# Designing a minibinder for ribosomal protein uS8

The target is small ribosomal subunit protein uS8 from Syntrophobacter fumaroxidans.

Target sequence: MAVSDPIADFLNRIKNGQKARFDKVDIPASRMKASLSRILKEEGYIKNFKLIKDDKQGIIRVQIKYGEHREGAITGIKRVSRPGCRVYVGHDEIPRVMNGMGIGIVSTSKGIMTDRQARKEGIGGELLCSIW

Starting binder: EEEKTLKELFEENPGNLEVVGEIEGRKILEMMEEDGELTEENVKFNLDYFLELMSDDPEEQKELYKGFLKAYERIKKERQ

Every structure and binding effect here is predicted by computer, not measured.

## The central contacts of helices 2 and 3

What does Leu6Met + Met31Phe + Tyr49Trp do to the starting binder?

Result: The variant is computed to be favorable and becomes the parent sequence. In binder helix 1, Met6 settles against target Glu42, which leucine only grazed. Phe31 in helix 2 keeps methionine's contacts and adds target Lys24, while Trp49 in helix 3 adds target Arg31. Broad rings may suit these long target side chains, but no substitution is tested alone.

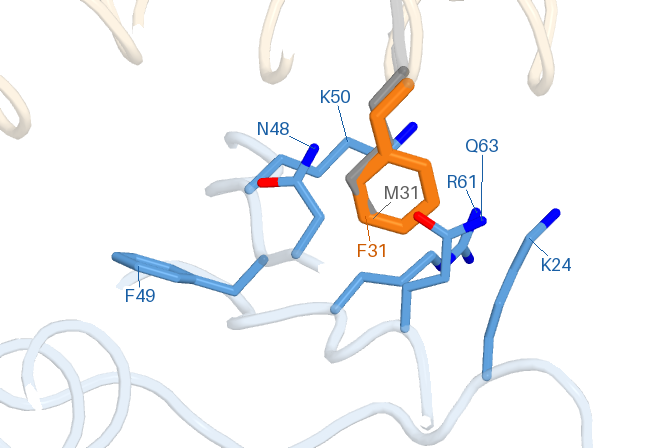
Met31Phe beside target Lys24, Phe49, Lys50 and Arg61, with the old side chain gray, the new one orange and target residues blue. Dashes in these pictures mark polar contacts in a single prediction; the description keeps to bonds found in a majority of the models.

How does Thr5Phe + Phe45Asp + Trp49Leu fare?

Result: A much weaker binder is expected. Asp45 in binder helix 3 forms a salt bridge with target Lys53 but gives up packing against target Leu51 and Ile52. Binder Leu49 hardly reaches the surface, and Phe5 makes no lasting contact. Lost hydrophobic coverage is a likely cause.

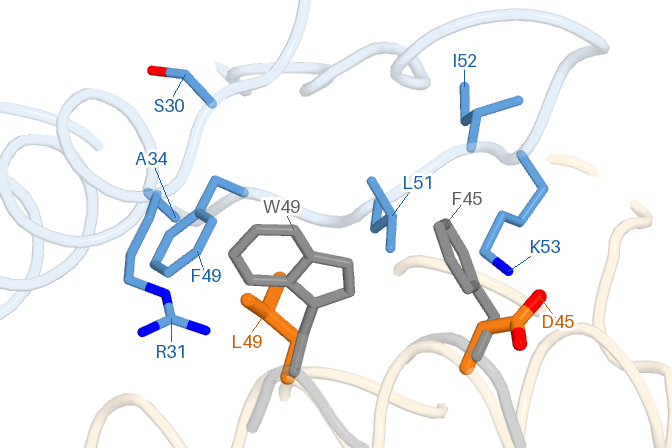
Phe45Asp + Trp49Leu near target Ala34, Leu51, Ile52 and Lys53.

What follows from Phe31Met + Asp35Phe?

Result: The pair is computed to be strongly unfavorable, with no reliable placement on the target. Methionine was already accommodated at position 31, so suspicion falls on removing binder Asp35, which pairs with target Lys24, Lys50 and Arg61.

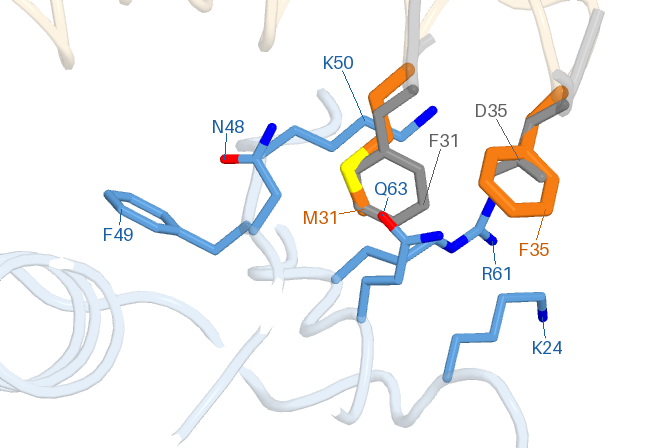
Phe31Met + Asp35Phe near target Lys24, Lys50 and Arg61.

What about Glu37Phe + Phe45Leu?

Result: This is expected to be a far weaker binder, and its bound position is uncertain. In the parent sequence, loop residue Glu37 forms salt bridges with target Lys50 and Arg61, and Phe45 covers target Leu51 through Lys53. Either substitution could be responsible.

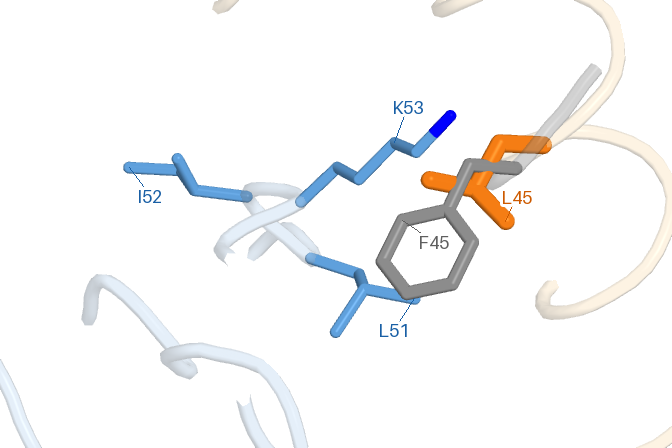
Phe45Leu beside target Leu51, Ile52 and Lys53.

How does Glu24Thr + Glu37Ala compare?

Result: It is computed to be highly unfavorable and yields no dependable complex. Both substitutions remove acids that meet positive charges, Glu24 at target Lys41 and Glu37 at target Lys50 and Arg61, suggesting that charge pairing helps position the binder.

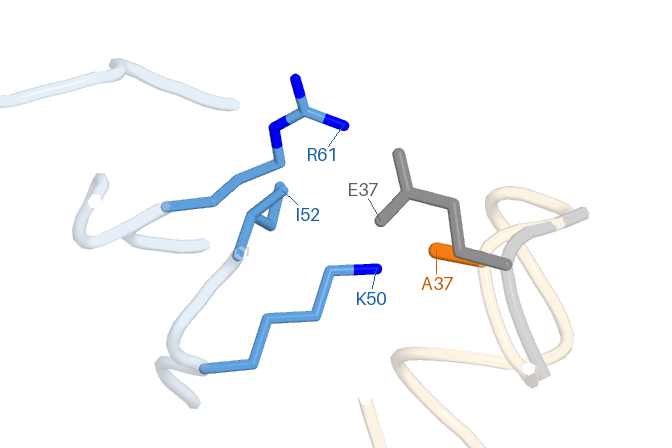
Glu37Ala near target Lys50, Ile52 and Arg61.

What is the effect of Lys27Arg + Phe45Tyr?

Result: A stronger binder is expected, and both substitutions join the parent sequence. Binder Arg27 keeps the backbone hydrogen bond to target Asn48, and Tyr45 covers the same residues as phenylalanine. Charge and aromatic character are preserved, but the contacts do not explain the gain.

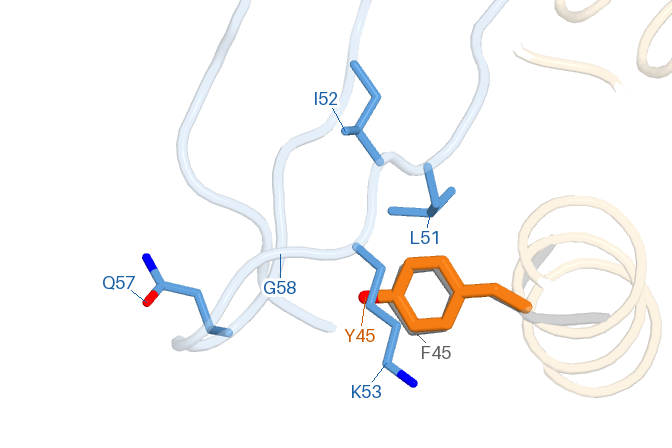
Phe45Tyr beside target Leu51, Ile52 and Lys53.

## Helix 1 and the neighboring helices

Does Lys7Arg + Glu52Val change the prediction?

Result: The pair is computed to be about neutral and is not kept. Binder Arg7 gains a salt bridge to target Glu43 while staying near the like charge of target Arg116. In helix 3, Val52 loses the salt bridge to target Arg31. The effects may cancel, or both may be small.

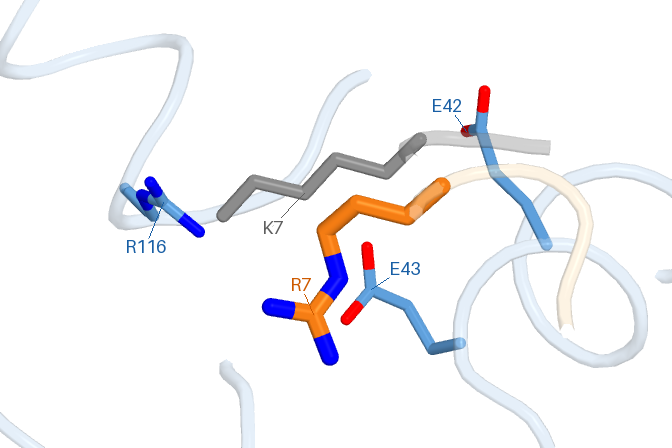
Lys7Arg near target Glu42, Glu43 and Arg116.

What happens with Lys7Glu + Ile28Gln + Glu52Tyr?

Result: The variant is expected to be a much weaker binder, even though Gln28 in helix 2 gains hydrogen bonds to target Asn48 and the backbone of target Phe49. Binder Tyr52 rests against target Arg31 without a salt bridge, and Glu7 has no stable partner. Placing an acid near target Glu42 and Glu43 may be costly, as may burying a polar glutamine.

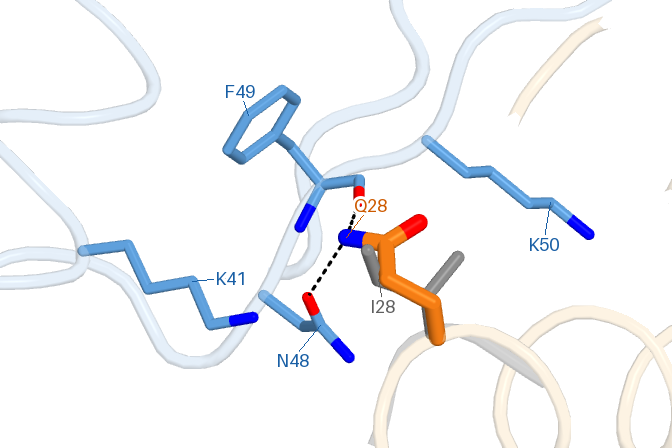
Ile28Gln near target Lys41, Asn48 and Phe49.

How does Met6Phe + Arg27Gly + Phe31Tyr turn out?

Result: It is computed to be unfavorable. Binder Phe6 only brushes target Glu42, and both Tyr31 and Asp35 lose touch with target Lys24. Gly27 retains the backbone hydrogen bond, which needs no side chain, although glycine may loosen helix 2.

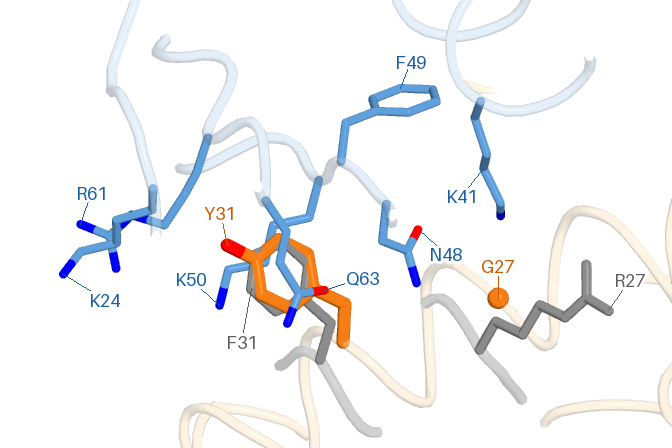
Phe31Tyr + Arg27Gly near target Lys24, Asn48 and Lys50.

And Glu2Asn + Lys7Tyr + Asn46Asp?

Result: A far weaker binder is expected, with no trustworthy binding arrangement. In the parent sequence, Glu2 lacks a regular partner, Lys7 lies near target Arg116, and Asn46 in helix 3 hydrogen-bonds to the backbone of target Leu51. Aspartate lacks asparagine's side-chain donor, one possible explanation.

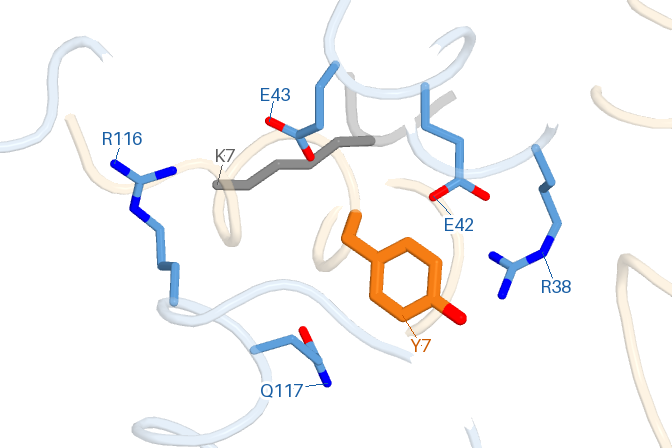
Lys7Tyr, overlaid on the parent's pose, near target Glu42, Glu43 and Arg116.

What does Lys7Arg + Phe10Lys + Ile75Leu do?

Result: This set is computed to be favorable and is carried forward. Binder Arg7 forms a salt bridge with target Glu43 and lies against target Glu42, with a hydrogen bond between their backbones. Lys10 also pairs with target Glu42, where phenylalanine had no lasting contact, while Leu75 in helix 4 stays off the interface. Matching this acidic patch plausibly drives the gain.

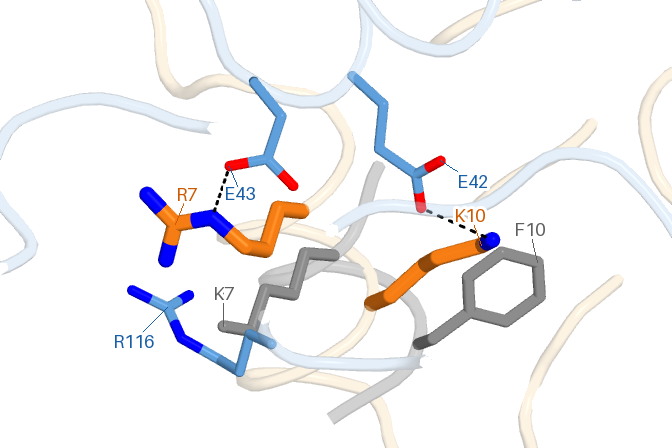
Lys7Arg + Phe10Lys near target Glu42, Glu43 and Arg116.

## The rim of the interface

Where does Glu12Lys + Asn13Tyr + Glu52Val lead?

Result: The variant is expected to be a weaker binder. Binder positions 12 and 13 have no stable target contact before or after. Val52 gives up the salt bridge to target Arg31, and Arg7 stops packing against target Glu42. A new hydrogen bond from binder Thr5 apparently does not compensate.

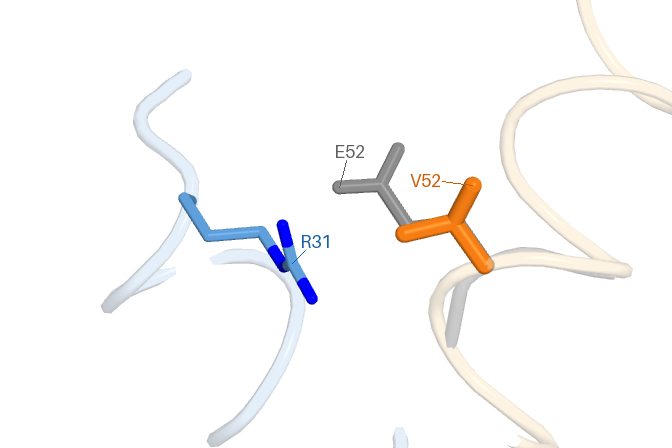
Glu52Val beside target Arg31.

What comes of Pro14Ala + Met32Leu?

Result: The pair is computed to be unfavorable. Leu32 in helix 2 sits more firmly against target Lys50, but binder Arg7 loses its packing with target Glu42. Replacing the loop proline, itself outside the interface, might change how helix 1 is held.

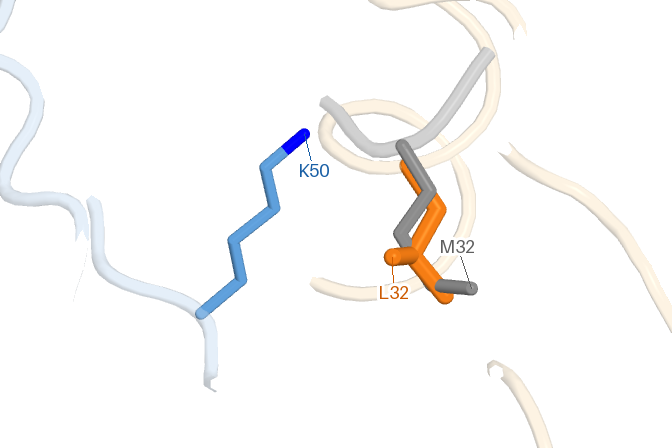
Met32Leu beside target Lys50.

How does Leu9Val + Glu52Val perform?

Result: It is expected to be a stronger binder and becomes the parent sequence. Neither valine holds a target contact, and the salt bridge to target Arg31 disappears, but binder Met6 and Leu53 gain packing against target Arg38. A subtle repositioning may help. Since Glu52Val also appears in neutral and unfavorable variants, its accompanying substitutions seem to matter.

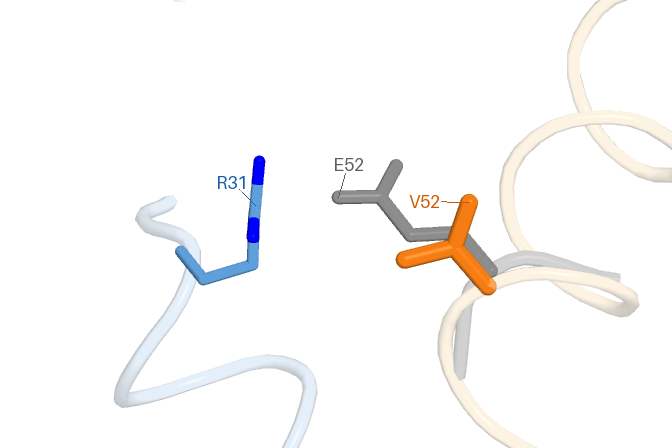
Glu52Val with target Arg31.

## The charged patches and adjacent packing

What is predicted for Ile28Met + Asp35Met + Glu37Lys?

Result: The combination is computed to be strongly unfavorable. Binder Met28 remains marginal, Met35 touches target Lys24 and Arg61 without pairing charges, and Lys37 disengages. Losing the salt bridges from positions 35 and 37 to this basic patch is the likely cause.

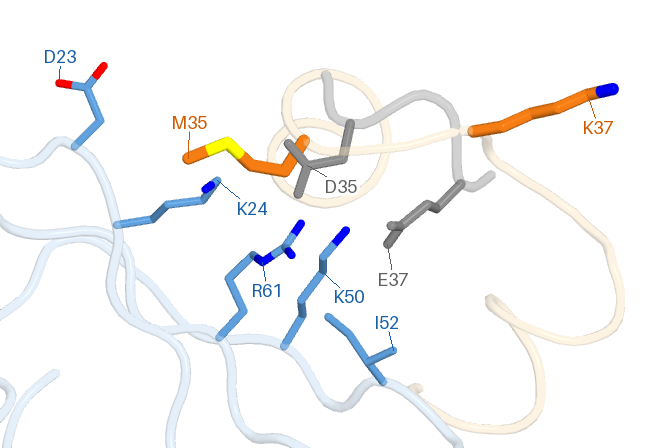
Asp35Met + Glu37Lys near target Lys24, Lys50 and Arg61.

What does Met6Leu + Arg7Lys + Tyr45Glu bring?

Result: A much weaker binder is expected. Binder Lys7 keeps arginine's contacts, but Leu6 loses target Arg38 and Lys41, and Glu45 loses target Ile52 and Lys53. This points to reduced packing at positions 6 and 45.

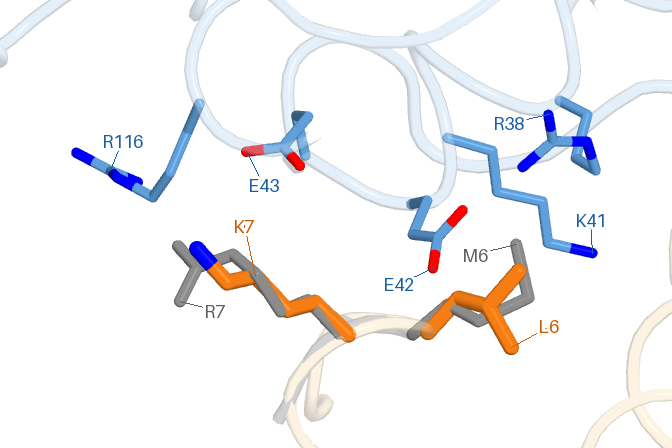
Arg7Lys + Met6Leu near target Arg38, Lys41, Glu42 and Glu43.

How about Ile28Gln + Phe31Glu + Glu37Met?

Result: The variant is computed to be very unfavorable and cannot be placed with confidence. It removes both the binder's ring over the target strands and the acid facing target Lys50 and Arg61. Their effects cannot be separated from that of Gln28.

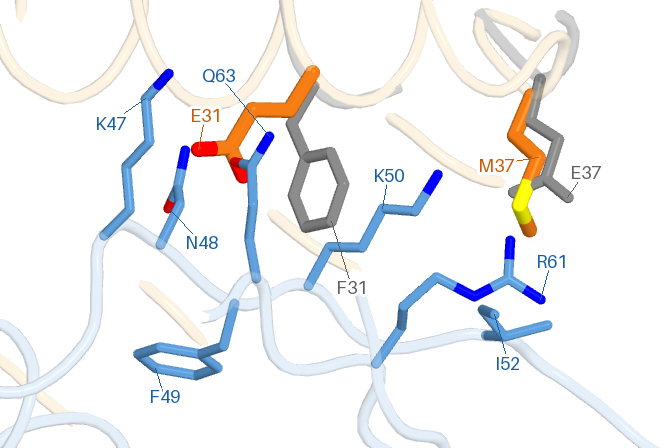
Phe31Glu + Glu37Met, overlaid on the parent's pose, near target Asn48, Lys50 and Arg61.

What happens with Arg7Leu + Glu37Leu + Glu41Met?

Result: This is expected to be a far weaker binder, with no well-defined complex. Binder Glu41 only skims target Lys53 in the parent sequence, so removing the salt bridges of Arg7 and Glu37 probably matters more.

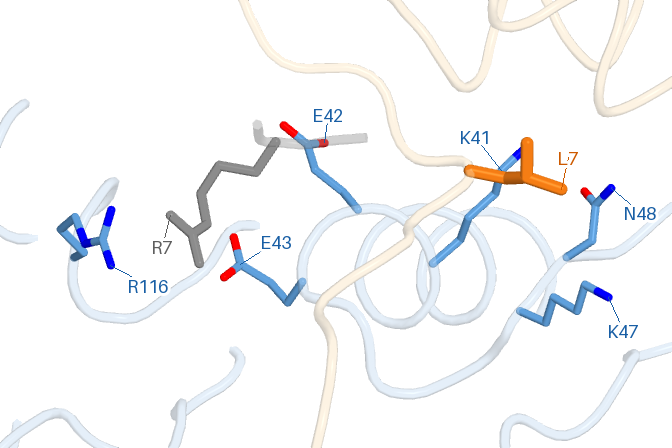
Arg7Leu, overlaid on the parent's pose, near target Glu42, Glu43 and Arg116.

## The whole interface

The best design carries Leu6Met + Lys7Arg + Leu9Val + Phe10Lys + Lys27Arg + Met31Phe + Phe45Tyr + Tyr49Trp + Glu52Val + Ile75Leu and is expected to be a far stronger binder than the start.

Final binder: EEEKTMREVKEENPGNLEVVGEIEGRRILEFMEEDGELTEENVKYNLDWFLVLMSDDPEEQKELYKGFLKAYERLKKERQ

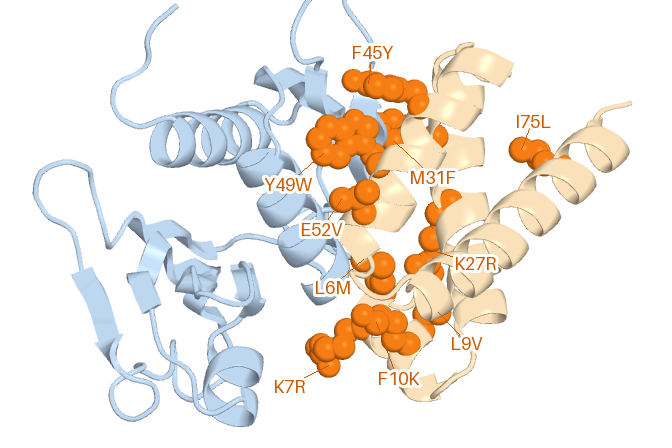
The final complex, with the target pale blue, the binder pale orange and side chains that differ from the start as orange spheres.

The predictions favor an aromatic center: binder Phe31 over target Asn48 through Lys50, Tyr45 along target Leu51 through Lys53, and Trp49 against target Arg31, Ala34 and Leu51. Binder Met6 and Leu53 add nonpolar packing around target Arg38, and Asn46 supplies a hydrogen bond to the target backbone.

Around that center, they favor complementary charges: binder Asp35 and Glu37 for target Lys50 and Arg61, binder Glu24 for target Lys41, and binder Arg7 and Lys10 for target Glu43 and Glu42. The salt bridge from binder position 52 appears dispensable.

Although substitutions are only tested in groups, the predictions consistently disfavor variants that remove the acid at binder position 35 or 37, or replace the ring at 31, 45 or 49 with a nonaromatic side chain.